The target was a DUF4359 domain-containing protein from an unclassified Synechococcus, and the sequence used may be just one domain of it. The site lay mainly on helices and on the loop that ends the chain, with nearby strand residues contributing. It mixed charged side chains, aromatic rings and exposed backbone.

The target sequence: MAPMVASAMLLAAAPVVARTPFVYASKFSYDGSLQSCIDGATKALKIHGFDKNVRVLDVNPKLKEVKANHSVEYVAALIECDKKRGLTMLVVAGPDNDAVYEAYEKLYSADW

The starting binder, a nanobody of 112 residues: EVQLVESGGGLVQAGGSLRLSCVASGITIEDEPMAWYRQPPGNERDWVATINGGRIFYADSVKGRFTVSRDNAKNTLYLQMNSLEPEDTATYYCWDRSNRIWGQGTLVTVSS

This is the structural model for those sequences.
């Protein structure tokens, strides 16, 4: 199932606990190899607790992505490595803004 | 040219304290996403702490013992290390996410 990217729309509603998921995303220039990018990304995810349901996808010869869930929090992460465009993208999403933001900030500053 | 220069490492007995500095030039650290990493002898580089947007996150192994701070006037990131254990022996590096630049590292040796 593809990860959902949704606008962060947080509204206090009646006692329903379900909320619009929070999503943080960024992109970085990357001029290394596709394999170095995906290996570094996979390692960064594991270091920061994203070691559940880890899946590397070979989308095409110039595009790879890794998806993983956090082992403790309800947070999902995706890192995409795009050799054609020379960039890498980070997406972090989940139902609890504090958990998502913390994971996003840790990954945003990570080495890959 | 962006440079990061770590200092403050040395030999210390278990239970002791050290304060590491990372002096930055060529960037202003105030809003920079930065991190501390360490590389124990013969091992891979491990994440220690992240600072971004005024938020600070720590690896579980150092939480409660290590504190990150920064002095914007001196353009310097600090790592205060208390209650040091032999397992903290490593070369400590600061990392700047925006420029993907490492410092040269400073060696900390904790003796029993």
């Amino acid at each position: 199932m593809a990860p959902m990217v949704a606008s962060a729309m947080l509204l206090a509603a009646a006692p329903v606990v379900a909320r619009t998921p929070f999503v943080y995303a960024s992109k970085f220039s990357y001029d290394g190899s596709l394999q170095s990018c995906i290996d570094g990304a996979t390692k960064a995810l594991k270091i920061h607790g994203f070691d559940k349901n880890v899946r590397v996808l070979d989308v095409n010869p110039k595009l790879k992505e890794v998806k993983a869930n956090h082992s403790v929090e309800y947070v999902a992460a995706l890192i995409e490595c795009d050799k054609k465009r020379g960039l890498t993208m980070l997406v972090v999403a989940g139902p609890d803004n504090d958990a998502v933001y913390e994971a996003y900030e840790k990954l945003y500053s990570a080495d890959w | 040219e962006v440079q990061l220069v770590e200092s403050g490492g040395g030999l210390v007995q278990a239970g002791g304290s050290l304060r590491l500095s990372c002096v930055a030039s060529g960037i202003t650290i105030e809003d920079e996403p930065m991190a501390w990493y360490r590389q124990p002898p013969g091992n891979e580089r491990d994440w220690v702490a992240t600072i971004n947007g005024g938020r600070i996150f720590y690896a579980d192994s150092v939480k409660g013992r290590f504190t990150v701070s920064r002095d914007n006037a001196k353009n310097t990131l600090y790592l205060q290390m208390n209650s040091l254990e032999p397992e903290d022996t490593a070369t400590y590096y600061c990392w700047d996410r925006s420029n993907r630049i490492w410092g040269q590292g400073t060696l900390v040796t904790v003796s029993s």

Numbering runs sequentially along each chain, not by an antibody scheme. Every structure and effect on binding here was computed, so take them as plausible estimates rather than measurements.

At the outset, the binder's CDR2 loop lay along the target helix carrying Y101, E102, E105 and K106. CDR1 touched target Y108, CDR3 met the tail from S109 to W112 along with F28 and Y30, and the framework reached target residues including K43, H48 and D111. A script chose the substitutions, making each candidate from the best design so far, the current lead.

## Candidate 1: F57Q and W95N

Looking at F57Q with W95N, the predicted verdict on binding was unfavorable. In CDR2, F57 had rested on target E102, E105 and K106. In CDR3, W95 had hydrogen-bonded to the backbone of target S109 and covered A110 and D111. With both rings replaced by smaller amides, the binder could not be placed reliably. Lost aromatic surface was a plausible cause, and neither substitution was kept.

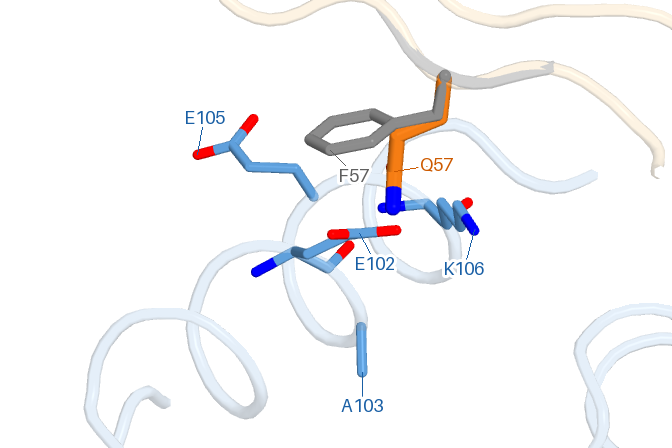
F57Q laid onto the earlier pose, with the old side chain in gray, the new one in orange, and target E102, A103, E105 and K106 in blue. Here and below, any dashes link polar atoms that lie close in one sampled model; some don't hold up in repeat predictions, and the text doesn't count them.

## Candidate 2: R100S

Predicted binding strength for the R100S variant seemed lower than for the current lead. This CDR3 arginine had leaned against target Y30, and with serine no dependable arrangement emerged. Serine was probably too short to span the gap.

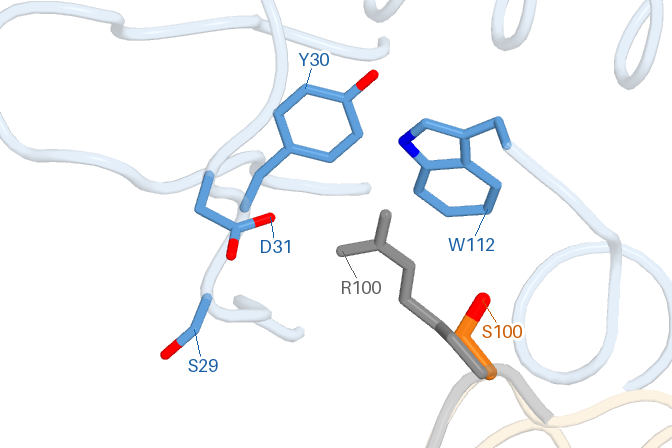
R100S laid onto the earlier pose, beside target S29, Y30, D31 and W112.

## Candidate 3: T50K and R97H

Relative to the current lead, T50K with R97H was predicted to bind worse. Binder T50, in CDR2, had sat against target S109. Binder R97, in CDR3, had touched target F28, Y108, S109 and W112 while hydrogen-bonding to the backbone of Y108 and A110. The variant's placement was uncertain. Lysine may have crowded its position, or histidine may have lacked reach.

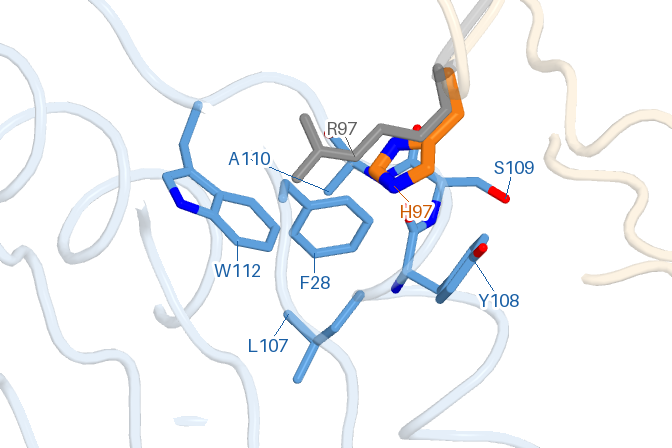
R97H laid onto the earlier pose, among target F28, Y108, S109, A110 and W112.

## Candidate 4: F57D

All told, the F57D variant was expected to bind the target more weakly. The substitution removed the ring that had lain over target E102, E105 and K106, and no convincing complex remained. Aspartate offers little surface, and its negative charge would likely be repelled by those glutamates.

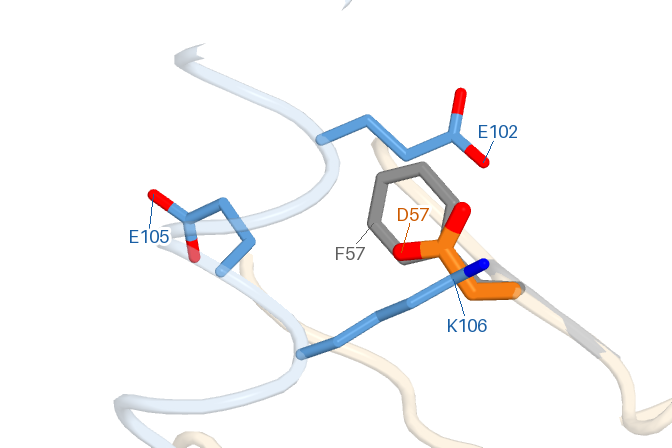
F57D laid onto the earlier pose, facing target E102, E105 and K106.

## Candidate 5: N52G

Modelled binding after N52G was about on par with that of the current lead. In CDR2, N52 had pressed against target E105 and hydrogen-bonded to it. Glycine only grazed E105 and S109, but the backbone of binder G53 picked up a hydrogen bond to E105, perhaps making up the loss. The starting design stayed in place.

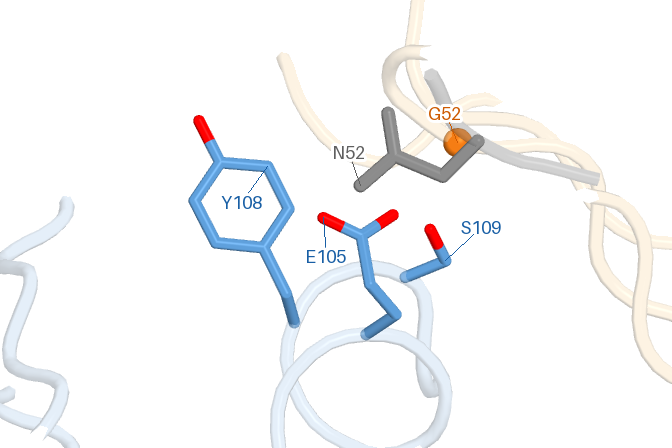
N52G beside target E105, Y108 and S109.

## Candidate 6: F57Q

For F57Q on its own, the computed verdict on binding was unfavorable. Without the ring against target E102, E105 and K106, the binder found no clear position, even with its W95 intact. Glutamine is uncharged, so repulsion could not explain every loss at this position. The broad aromatic face itself seemed to matter.

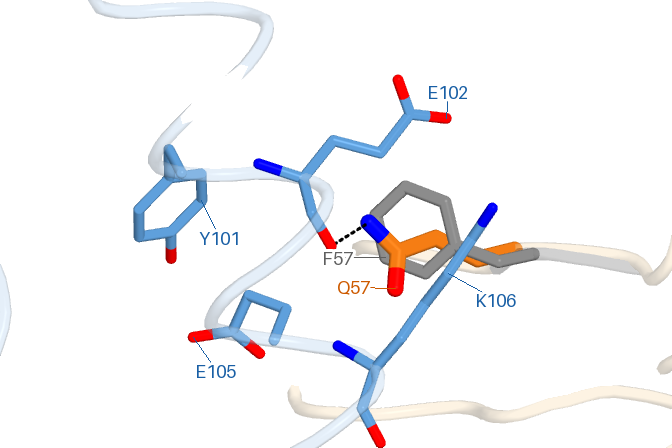
F57Q with target Y101, E102, E105 and K106.

## Candidate 7: T50R and R97I

With T50R and R97I, predicted binding strength appeared lower than for the current lead. The modelled complex was too uncertain for new contacts to be read. Arginine may have been too bulky beside target S109, while isoleucine could not supply the side-chain hydrogen bonds that binder R97 had made to the target backbone. Either change, or both, could have been responsible.

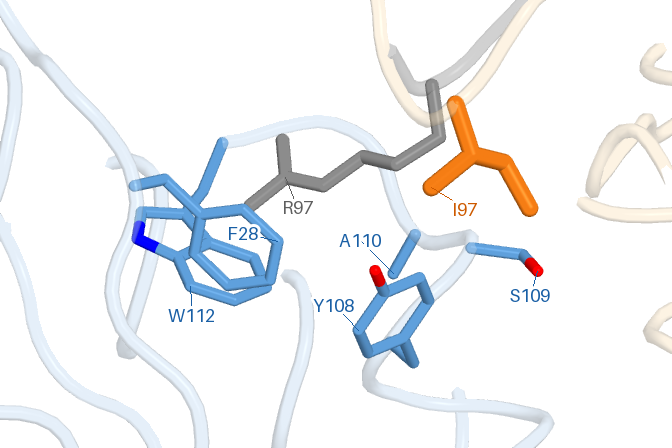
R97I laid onto the earlier pose, near target F28, Y108, S109, A110 and W112.

## Candidate 8: N52V and R97K

Relative to the current lead, N52V with R97K was predicted to bind better. Binder V52 stayed against target E105, though without asparagine's hydrogen bond. Binder K97 still touched target F28, Y108 and S109 and bonded to the backbone of A110, but gave up the W112 contact and the bond to Y108.

Nearby, binder P33 gained contact with target S109, and binder R55 left target Y101 to form salt bridges with E102 and E105. Those gains may have outweighed the losses, although neither substitution could be credited alone. Both were carried forward.

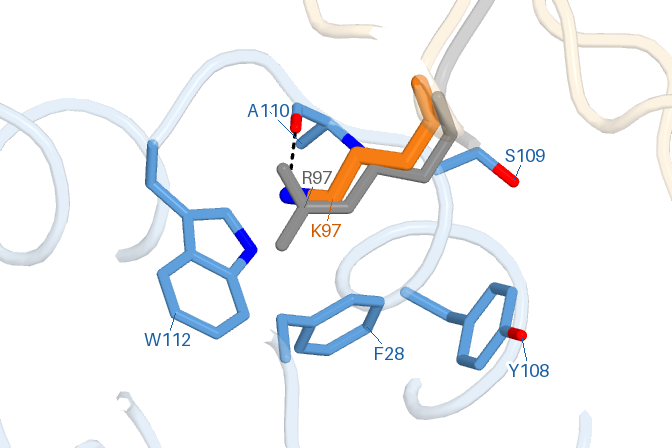
R97K among target F28, Y108, S109, A110 and W112.

## Candidate 9: F57W

All told, the F57W variant was expected to bind the target more strongly. Tryptophan kept phenylalanine's contacts with target E102, E105 and K106, extended to Y101, and hydrogen-bonded to E105. Its larger ring system, with an NH to donate, apparently suited this glutamate-bearing helix.

Meanwhile, binder R55 regained target Y101 and lost its salt bridge with E102, and framework W47 lost touch with target I47. This candidate became the current lead, carrying N52V, F57W and R97K.

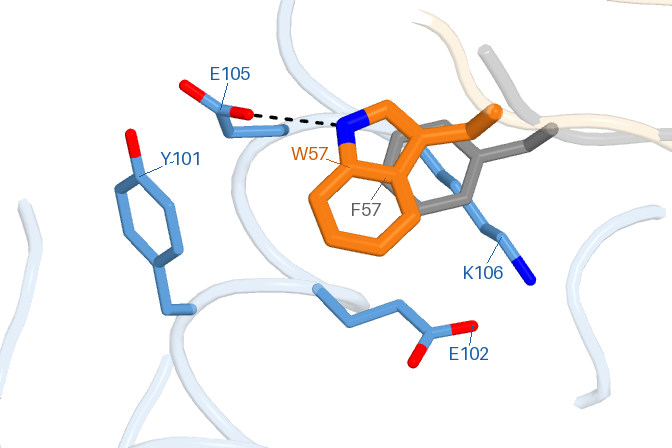
F57W against target Y101, E102, E105 and K106.

## Candidate 10: P33N and I51L

Predicted binding after P33N and I51L was far worse than that of the current lead. In CDR1, P33 had nestled against target Y108, whereas I51 in CDR2 had only brushed target S109. The variant had no trustworthy placement. Proline stiffens a loop and sits well on aromatic rings, so its loss was a reasonable suspect, but leucine could also have disturbed CDR2.

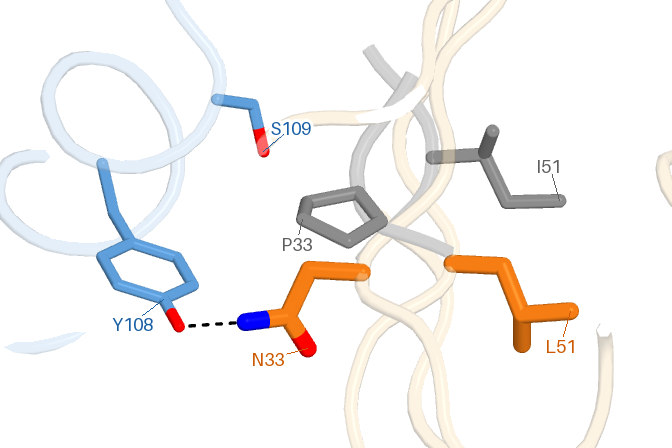
P33N and I51L with target Y108 and S109.

## Candidate 11: K97T

Looking at K97T, the predicted verdict on binding was strongly unfavorable. In the current lead, binder K97 lay along target F28, S109 and W112 and hydrogen-bonded to the backbone of A110. Threonine left the complex ill-defined. This single change suggested that the position needed a long side chain, able to pass the rings and bring a positive tip to the backbone.

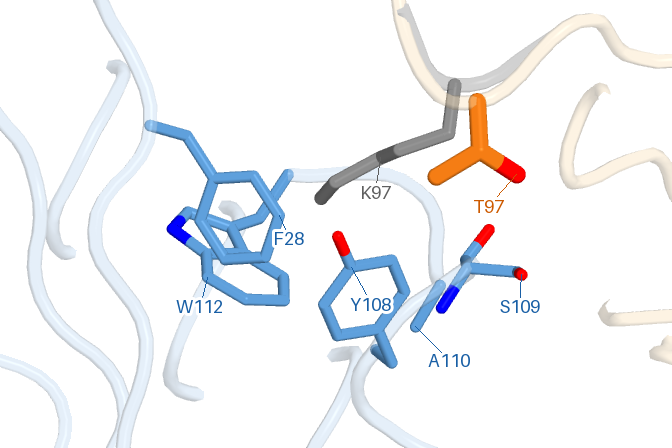
K97T laid onto the earlier pose, near target F28, Y108, S109, A110 and W112.

## Candidate 12: W57Y and K97Y

Computed binding strength for W57Y with K97Y seemed far lower than for the current lead. The binder adopted a different pose. Its Y57 touched target V91 instead of the helix around E105, while its Y97 left the tail for target V23, Y24 and A25, bonding to the backbone of V23. The pair probably fitted the original site poorly, and the new contacts did not appear to compensate.

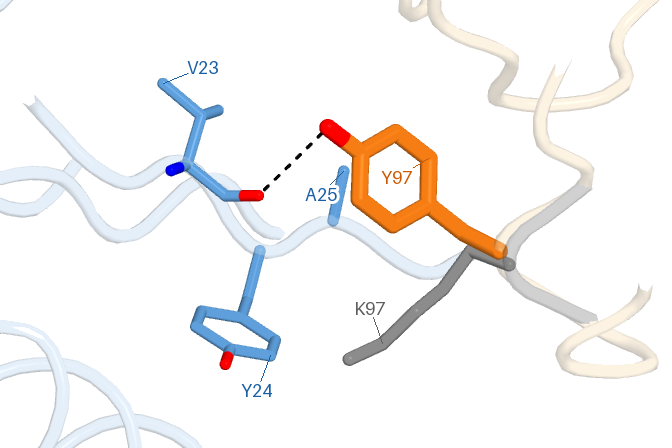
K97Y with the old binder laid onto the new pose, beside target V23, Y24 and A25.

## Candidate 13: R55M

Relative to the current lead, R55M was predicted to bind far worse. This CDR2 arginine had rested on target Y101 and E105, and methionine gave no reliable fit. Methionine retains much of the length but none of the charge, which suggested that a positive group mattered beside this acidic patch.

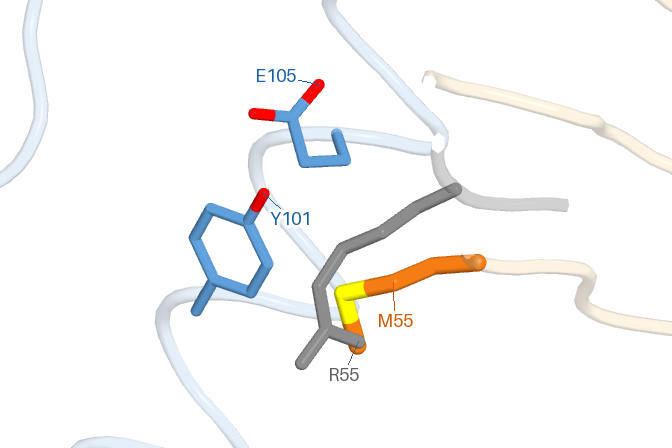
R55M beside target Y101 and E105.

## Candidate 14: I56T

Overall, the I56T variant was expected to bind the target much more weakly. Neither side chain at this CDR2 position made lasting contact with the target. Binder T50 gained a hydrogen bond to target S109, while binder W57 lost its bond to target E105. That exchange did not readily explain so large a drop, though isoleucine may have helped hold the loop in shape.

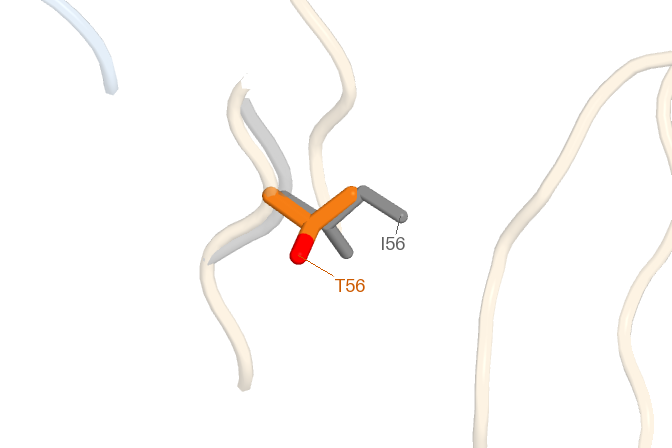
I56T, with no target residue close enough to be drawn.

## Candidate 15: T50S

Modelled binding after T50S was better than that of the current lead. By this stage, binder T50 only skimmed target E105, K106 and S109, whereas serine made a hydrogen bond to S109. Dropping threonine's methyl group probably let the hydroxyl turn more easily toward its partner. The substitution was carried forward.

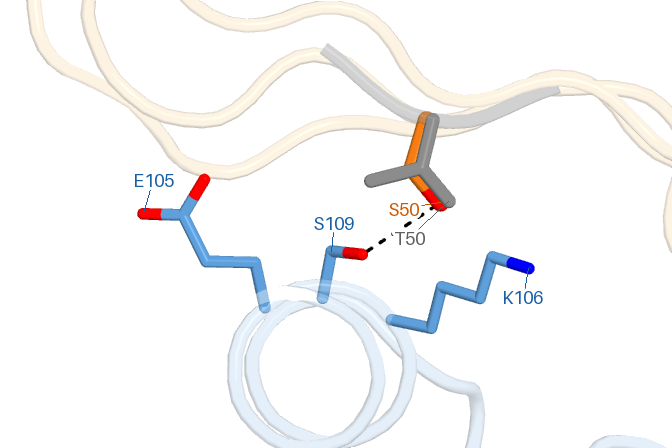
T50S with target E105, K106 and S109.

## Candidate 16: W57E

For W57E, the computed verdict on binding was strongly unfavorable. Binder W57 had spanned target Y101, E102, E105 and K106 and donated a hydrogen bond to E105. With glutamate, no credible complex emerged. As with aspartate earlier, the likely reasons were the missing ring and a negative charge facing acidic neighbors.

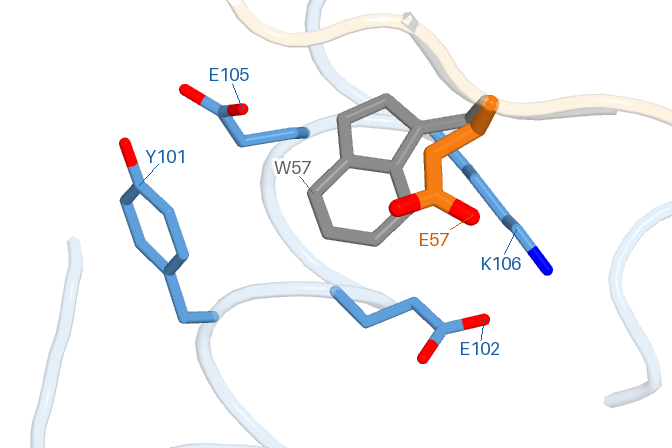
W57E laid onto the earlier pose, facing target Y101, E102, E105 and K106.

## The final design and its lessons

The best design overall was candidate 15, carrying T50S, N52V, F57W and R97K. It was predicted to bind far better than the start, and its interface was modelled with confidence.

Its sequence: EVQLVESGGGLVQAGGSLRLSCVASGITIEDEPMAWYRQPPGNERDWVASIVGGRIWYADSVKGRFTVSRDNAKNTLYLQMNSLEPEDTATYYCWDKSNRIWGQGTLVTVSS

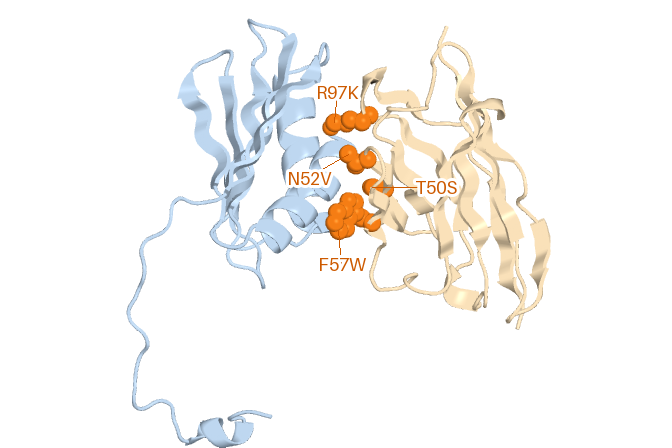
The whole final complex, with the target in pale blue, the binder in pale orange, and side chains that differ from the start as orange spheres.

So what did this target want from a binder? Along the helix from target Y101 to K106, the predictions favored a large aromatic at binder position 57, best of all tryptophan, with a positive arginine at 55. Facing target S109, they favored a small hydroxyl side chain, serine, at binder position 50. Binder position 52 was more forgiving, accepting glycine alone or valine alongside R97K.

At the target's tail, the predictions favored a long, positive side chain at binder position 97, lysine in the best design. They also favored keeping binder R100, which ended up touching target Y30 and bonding to the backbone of S29 and W112. Binder P33 and W95 looked worth preserving, though neither was changed alone. Framework Y37, E44, W47 and W102 also made contacts but went untested.

The predictions argued against acids or glutamine at binder position 57, short replacements at 97 or 100, and loss of charge at 55. Long, basic residues at 50 and tyrosines at 57 and 97 also fared poorly, though only in paired substitutions. Finally, they favored leaving binder I56 alone, even though it had no steady contact with the target.